Designing an antibody Fv against a quercetin dioxygenase-like cupin protein

The chemical problem at this site was how to cover a mixed surface. Small hydrophobic side chains on the target's strands lay beside loops carrying histidines, exposed backbone, a tryptophan and charges of both signs. A binder for such a surface has to bury nonpolar atoms without leaving polar ones short of partners.

The target was a quercetin dioxygenase-like cupin family protein, possibly a single domain of it: MDRVTTDDRSPSTVAEGVSLADLARGERASMKFWRVEPGSTLPTHSHGNEQIGYVISGALTAVLADGTRPLPAGTSYAFESGELHGAENRGDEPAMGIGVLSPPRDAPDWGDGGE

The starting Fv was: VH: EVQLVESGGGLVQPGGSLRLSCAASGFTIRGHIMHWVRQAPGKGLEWVASIVVNPYRTYYADSVKGRFTISADTSKNTAYLQMNSLRAEDTAVYYCARFNDFSFDYWGQGTLVTVSS VL: DIQMTQSPSSLSASVGDRVTITCRASQRVYDIDYLAWYQQKPGKAPKLLIYSDSNLESGVPSRFSGSRSGTDFTLTISSLQPEDFATYYCQQMSYDQIATFGQGTKVEIK

Predicted complex (target, then binder):
């Protein structure tokens, strides 16, 4: 059993106002906590990992190849393998949630003790 | 089958212009990020430019900013690199490449651009 | 700007040898970036070997592996084969869509 709380992890900044932290990890999936500050954007990208997620608080706007989709708190979402996606927080409060990736995805090892 | 085919290379004098094309098949460029990467003769790889086709966004290496323009025509499933004010140091094989997972999973065979008097 | 420095610039090795190529990033702009390794044979386009630091691209032999510690990245060929004669490039990219390549390492078979 792998048990991790958000307070056990140092977040990693991936873009201005956007951070990720590694949470629980299994053999076939990993979970991350994400936080997007007001007005911040996670740039459009893709990866082979399928990703499902859930918005815990605040609201996020998903930016997709065919438009945008609002993701208010309480919304779950899924990005297929290779699907182009980004995110914006168009609100005035932090947006926070979790993402689960399969296969697992690790943060880079910077050698400074973070995960 | 994913394929990328570059064309439009050739010999051009300094200060001239050239437009490269990258025809994609086996996928639609609208749902992807496309890049140009070049390689001078006997030298290493150098990233040149990228385009997110939708939502539209472009990125350029400092060495080409203001001179090169990356673009795409989704109706032709083709990316382009417009190269203006060419210099001898722009002489290279130009590859187009497809982004996935912060790397380039498919490359074309390249098209040679020679800038000399 | 990030610079990627590969070491060595070239090496000679025998079939069956373990070969290690390193790549070092000059700085870290954000806490997360991703590394890839490419193989290029003369007259050919580069071929992706390793993505996201250590994941083997489909069809790439298991003798290839990648690892990372901080700003130091390593490509290892556990038992060099004749078809592994090539030049190898590391590449870094983050969410800004700007890719930076190392200068390359030429591997020659003795």
């Amino acid at each position: 059993m792998d048990r991790v709380t958000t307070d056990d992890r140092s977040p990693s900044t991936v873009a201005e106002g956007v951070s990720l932290a590694d949470l629980a990890r299994g053999e076939r999936a990993s979970m991350k906590f994400w936080r997007v500050e007001p007005g911040s954007t996670l740039p459009t990208h893709s990866h082979g990992n399928e990703q499902i997620g859930y918005v815990i608080s605040g609201a996020l706007t998903a930016v997709l190849a065919d438009g945008t989709r609002p993701l208010p708190a309480g919304t779950s979402y899924a990005f297929e393998s290779g699907e182009l996606h980004g995110a914006e927080n168009r609100g005035d409060e932090p947006a926070m949630g979790i993402g689960v990736l399969s296969p697992p995805r690790d943060a880079p090892d910077w050698g400074d003790g973070g995960e | 089958e994913v394929q990328l085919v570059e064309s439009g290379g050739g010999l051009v004098q300094p200060g001239g212009s050239l437009r490269l094309s990258c025809a994609a098949s086996g996928f639609t460029i609208r749902g992807h990020i496309m890049h140009w990467v070049r390689q001078a003769p006997g030298k290493g790889l150098e990233w040149v430019a990228s385009i997110v086709v939708n939502p539209y966004r472009t990125y350029y290496a400092d060495s080409v900013k203001g001179r090169f323009t990356i673009s795409a025509d989704t109706s032709k499933n083709t990316a382009y690199l417009q190269m203006n004010s060419l210099r001898a140091e722009d002489t290279a094989v130009y590859y187009c490449a497809r982004f996935n997972d912060f790397s380039f999973d498919y490359w074309g065979q390249g098209t040679l651009v020679t800038v000399s008097s | 700007d990030i610079q990627m420095t590969q070491s060595p610039s070239s090496l000679s090795a025998s079939v069956g040898d373990r070969v290690t190529i390193t790549c070092r990033a000059s700085q870290r702009v954000y806490d997360i970036d991703y590394l890839a390794w490419y193989q290029q044979k003369p007259g050919k386009a580069p071929k992706l070997l390793i993505y996201s630091d250590s994941n083997l691209e489909s069809g790439v032999p298991s003798r290839f592996s990648g690892s990372r510690s901080g700003t130091d990245f390593t490509l290892t060929i556990s038992s060099l084969q004749p078809e592994d004669f090539a030049t190898y490039y590391c590449q870094q990219m983050s969410y800004d869509q700007i890719a930076t390549f190392g200068q390359g390492t030429k591997v020659e078979i003795k």

All structures and binding effects here were computed, and none was measured. Numbering runs sequentially along each chain rather than following an antibody scheme. Binder residues are marked VH or VL, and unmarked residues belong to the target. Each step was made on the baseline, the best design up to that point, and compared with it.

Step 1. The paired swaps VL I32E and D33S, in CDR-L1, increased predicted affinity. VL Ile32 had packed on Ser12, Val14 and Pro108. The glutamate kept Ser12 and Val14, traded Pro108 for Leu20 and formed a backbone-to-backbone hydrogen bond with Thr13. VL Ser33 lay against Trp110, as the aspartate had. Nearby, VL Tyr30 lost its packing on Val14, and VL Tyr34 its packing on Arg105. Shifting the negative charge along by one residue may have let the loop sit better against the target strand, but neither swap was tested alone. Both entered the baseline.

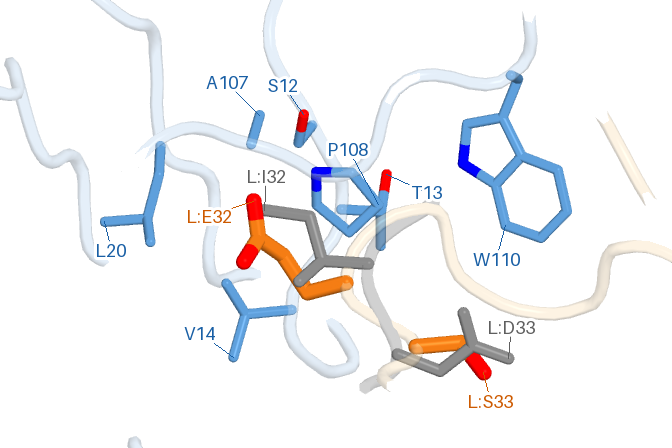
VL I32E and D33S near Ser12, Thr13, Val14, Leu20, Pro108 and Trp110, with old side chains in gray, new ones in orange and target residues in blue. Here and below, any dashes link polar atoms that lie close in one sampled model; the discussion ignores those that don't recur across predictions.

Step 2. With VL Y34M, also in CDR-L1, the design was predicted to bind worse. Methionine packed on Pro108 just as tyrosine had. VL Tyr30 regained Val14, while VH Ile33 lost Thr44 and VL Glu32 lost Ser12. A flexible chain is probably a poorer partner for proline than a flat aromatic ring, though the contacts at this position did not show the difference. The tyrosine stayed.

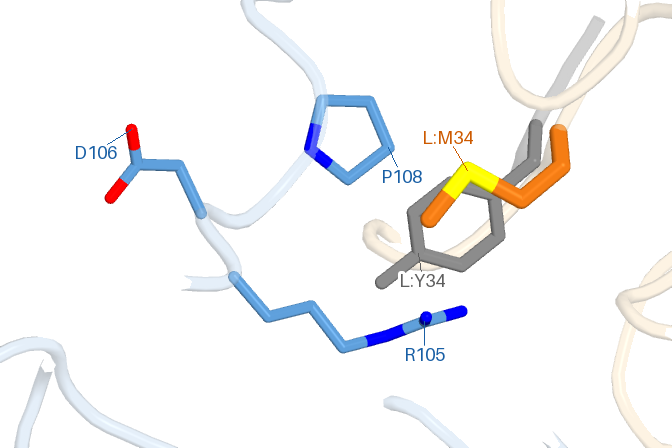
VL Y34M beside Arg105, Asp106 and Pro108.

Step 3. VH I33S, in CDR-H1, was strongly disfavored by the calculation. The isoleucine had packed on Thr44 and Leu84, and with serine the complex could not be modelled with confidence. A small hydroxyl side chain offers little to a leucine and a threonine methyl group, so the likely cause was lost hydrophobic packing. The baseline was unchanged.

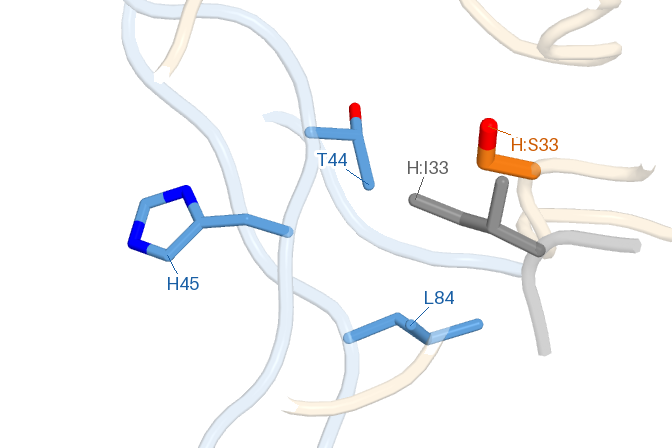
VH I33S with Thr44, His45 and Leu84.

Step 4. Predicted affinity fell sharply with VH P55A, in CDR-H2. The proline had rested on Val63, and the alanine variant gave no reliable binding pose. Proline supplies a nonpolar ring and also restricts the backbone, so the swap may have cost both a contact and the loop's shape. It was discarded.

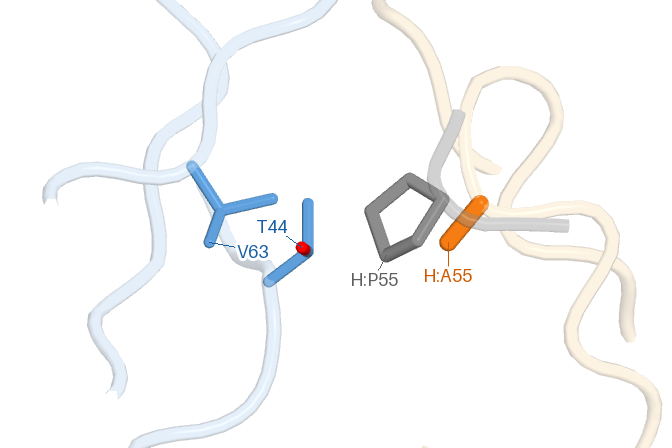
VH P55A near Thr44 and Val63, with the variant laid onto the earlier design's pose.

Step 5. The calculation favored VH N100F, in CDR-H3. The asparagine had hydrogen-bonded to Ser46 and the backbone of His47. Phenylalanine gave up those bonds and packed on Gly48, and VL Tyr30 recovered its contact with Val14. Glycine leaves the backbone open for a ring to lie against, and that burial may have been worth more than hydrogen bonds that water could also supply. This became the baseline.

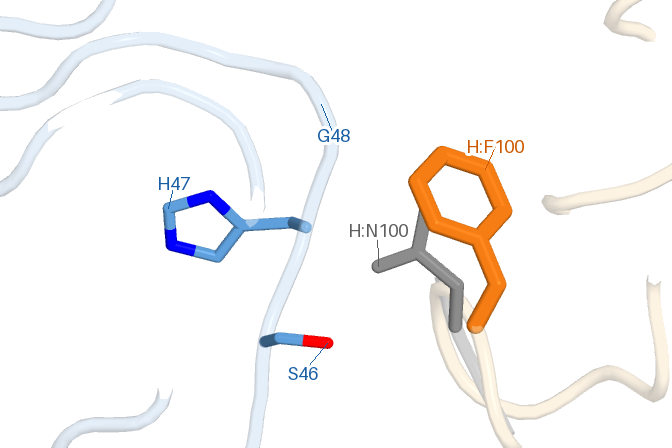
VH N100F alongside Ser46, His47 and Gly48.

Step 6. The VL Y34P variant was predicted to bind much worse. In the current baseline the tyrosine packed on both Arg105 and Pro108, whereas proline only grazed Arg105. The salt bridge from VL Arg28 to Asp112 also disappeared, as did the hydrogen bond from the VL Asp31 backbone to Trp110. Those losses suggested that proline disturbed CDR-L1 in addition to removing the aromatic surface. The swap was dropped.

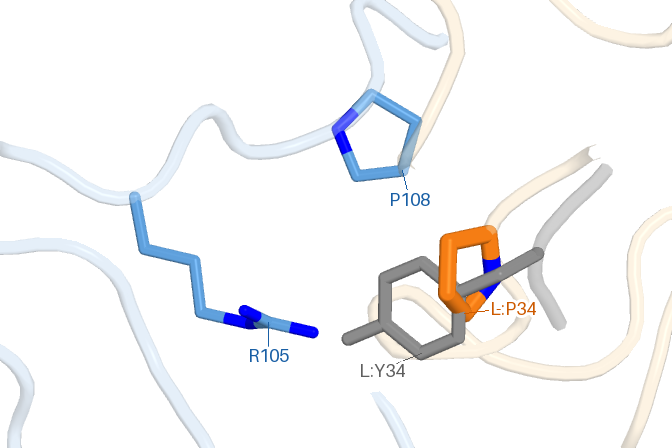
VL Y34P next to Arg105 and Pro108.

Step 7. VL Y95P, in CDR-L3, caused a large decrease in predicted affinity. The tyrosine had spanned Val14, Leu42, Pro43 and His45, and proline reached only Val14. VL Tyr30 also came away from Thr13 and Val14. New hydrogen bonds, from VL Glu32 to Ser12 and from framework VL Arg68 to the Asp109 backbone, did not make up the loss. This largely nonpolar patch appeared to need a side chain with more reach, and the tyrosine was retained.

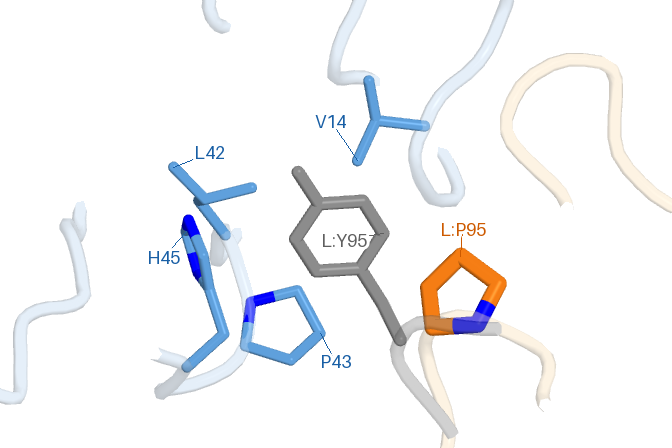
VL Y95P with Val14, Leu42, Pro43 and His45.

Step 8. VL Y34E was heavily disfavored in the calculation. Glutamate might look like a natural partner for Arg105, but it made only marginal contact there and lost the tyrosine's packing on Pro108. The surrounding contacts shifted: VL Val29 met Trp110, and VL Asp31 gained Ala107 and a salt bridge to Lys32 while losing its backbone pairing with Thr13. VL Tyr30 left Ala15, and VH Phe100 left Gly48. A nearby opposite charge was apparently no substitute for the ring's packing, and the baseline stood.

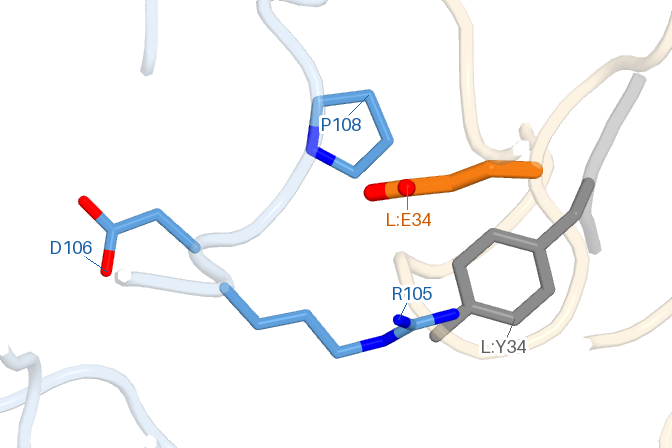
VL Y34E near Arg105, Asp106 and Pro108.

Step 9. Predicted affinity decreased with VH D101N, in CDR-H3. The aspartate had paired its backbone with that of Ser46, packed on His47 and formed a salt bridge with Arg105. Asparagine kept His47 and hydrogen-bonded to the Gly48 backbone, but lost the Ser46 pairing and the salt bridge. VH Phe100 picked up Gly82, and the VL contacts around Trp110 were reshuffled. Since the two side chains are nearly the same size, the missing charge was the likeliest explanation. The aspartate was kept.

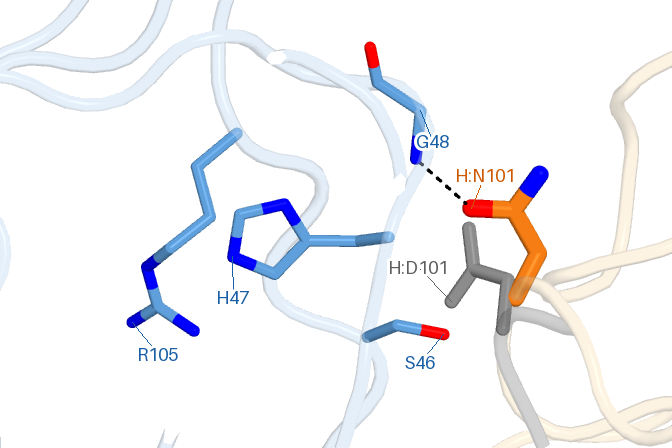
VH D101N among Ser46, His47, Gly48 and Arg105.

Step 10. Carrying VL Y30K in CDR-L1, the Fv was predicted to bind worse. The tyrosine had lain along Thr13, Val14 and Ala15. Lysine left that strand and made only a hydrogen bond from its backbone to Trp110, while VL Asp31 lost its backbone pairing with Thr13. The ring probably helped hold the loop against the strand in a way that a flexible, charged chain could not. The swap was not adopted.

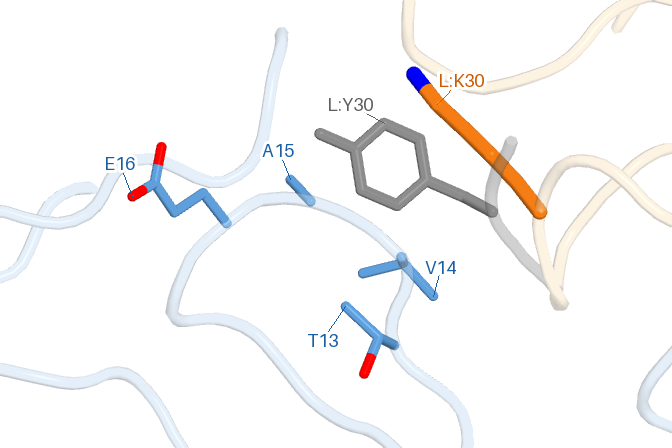
VL Y30K beside Thr13, Val14, Ala15 and Glu16.

Step 11. Together, VH F100N and VL Y34V lowered predicted affinity steeply. The restored asparagine hydrogen-bonded to Ser46 in place of the ring's packing on Gly48. Valine scarcely reached Pro108, where tyrosine had covered both it and Arg105. VH Phe99 also lost Ser46, and VH Phe102 lost His45. Step 5 suggested that the reversion carried some of the cost, but the valine's share was not isolated. Neither swap was kept.

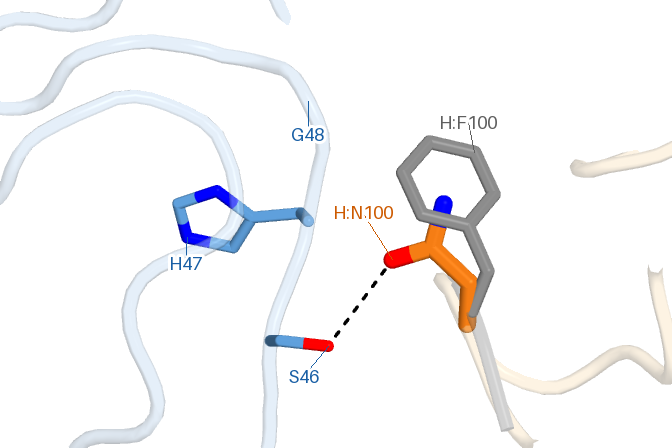
VH F100N with Ser46, His47 and Gly48.

Step 12. The combination of VH D101G and VL R28Q was predicted to bind far worse, and no dependable pose emerged. In the baseline, VH Asp101 had engaged Ser46, His47 and Arg105, while VL Arg28, in CDR-L1, had packed on Trp110 and formed a salt bridge with Asp112. The swaps removed a charge partner from each chain, and glycine may also have loosened CDR-H3. Their separate effects could not be resolved, and both were discarded.

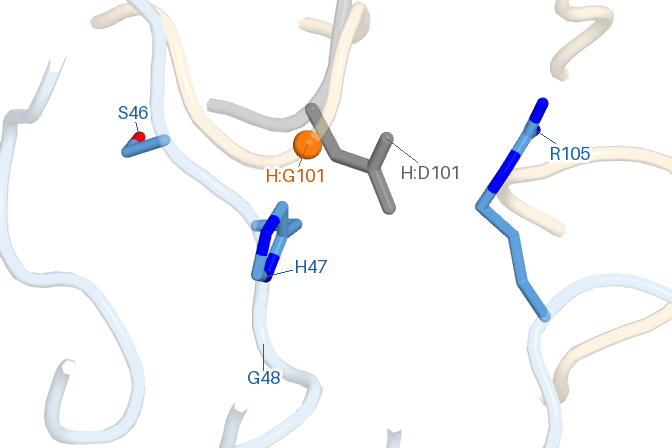
VH D101G near Ser46, His47, Gly48 and Arg105.

Step 13. VH F100T was disfavored by the calculation. Threonine lost the packing on Gly48 and only brushed Ser46. VH Phe99 came off Ser46, and VH Asp101 exchanged its Arg105 salt bridge for a hydrogen bond to the Gly48 backbone, while VL Tyr34 gained a hydrogen bond to Arg105. Like asparagine, threonine is small and polar, which supported the idea that this position benefited from a broad ring. The phenylalanine remained.

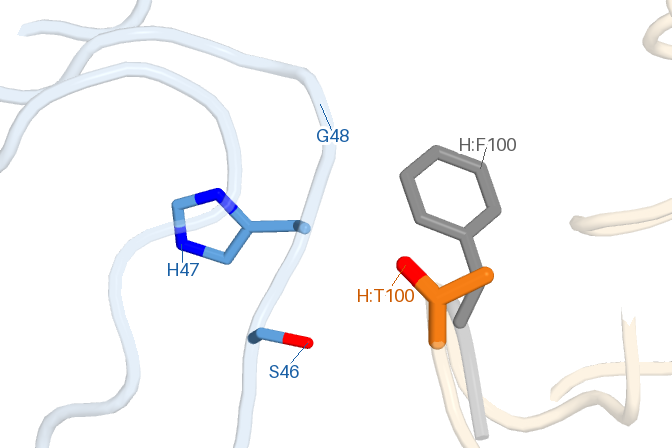
VH F100T alongside Ser46, His47 and Gly48.

Step 14. Predicted affinity increased with VH F99E, in CDR-H3. The phenylalanine had packed on His45 and Ser46, whereas glutamate made only slight contact with Ser46. VH Arg30 gained packing on Ala65, and VH Asn54 lost both its packing on that residue and its hydrogen bond to the Ala65 backbone. These contacts did not explain the gain. The swap was carried into the baseline.

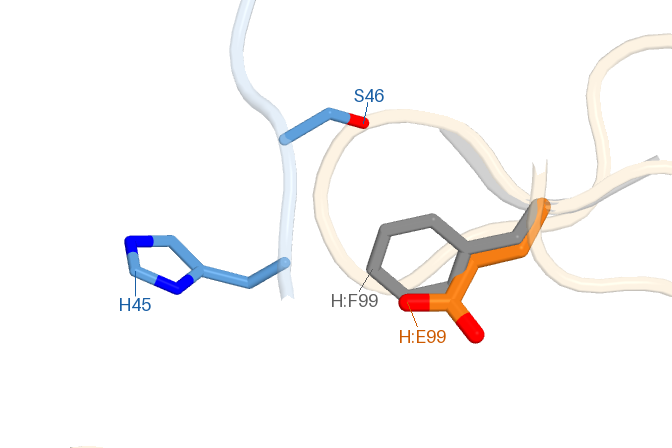
VH F99E next to His45 and Ser46.

The best design overall came from step 14 and carried VH F99E and N100F with VL I32E and D33S. It was predicted to bind far better than the starting Fv, with a confidently modelled interface. In that model VH Phe100 covered His47 as well as Gly48, and VL Glu32 formed a salt bridge with the target's Lys32.

Its sequence was: VH: EVQLVESGGGLVQPGGSLRLSCAASGFTIRGHIMHWVRQAPGKGLEWVASIVVNPYRTYYADSVKGRFTISADTSKNTAYLQMNSLRAEDTAVYYCAREFDFSFDYWGQGTLVTVSS VL: DIQMTQSPSSLSASVGDRVTITCRASQRVYDESYLAWYQQKPGKAPKLLIYSDSNLESGVPSRFSGSRSGTDFTLTISSLQPEDFATYYCQQMSYDQIATFGQGTKVEIK

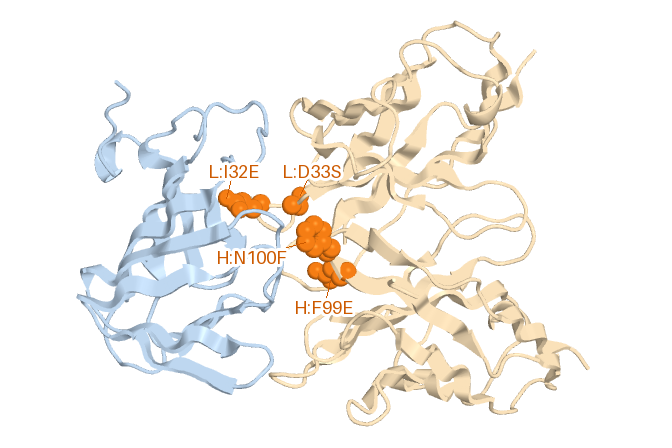
The whole final complex, with the target in pale blue, the binder in pale orange and side chains that differ from the start as orange spheres.

For this target, the predictions favored nonpolar packing at VH Ile33, against Thr44 and Leu84, and at VH Pro55, against Val63. They favored aromatic rings at VH 100 over Gly48, VL 30 along Thr13 to Ala15, VL 34 against Arg105 and Pro108, and VL 95 across Val14, Leu42, Pro43 and His45. The clearest preference for a charge was aspartate at VH 101, opposite Arg105. VL Arg28 paired with Asp112 but was never changed alone, and VL Glu32 and Ser33 were favored only as a pair.

The changes to avoid, by these calculations, were shrinking the nonpolar anchors, neutralizing VH 101 and replacing those favored rings with proline, small polar residues or flexible chains, even where a charge seemed to match. Not every contacting ring was needed, however: at VH 99, glutamate was favored over phenylalanine despite touching the target less.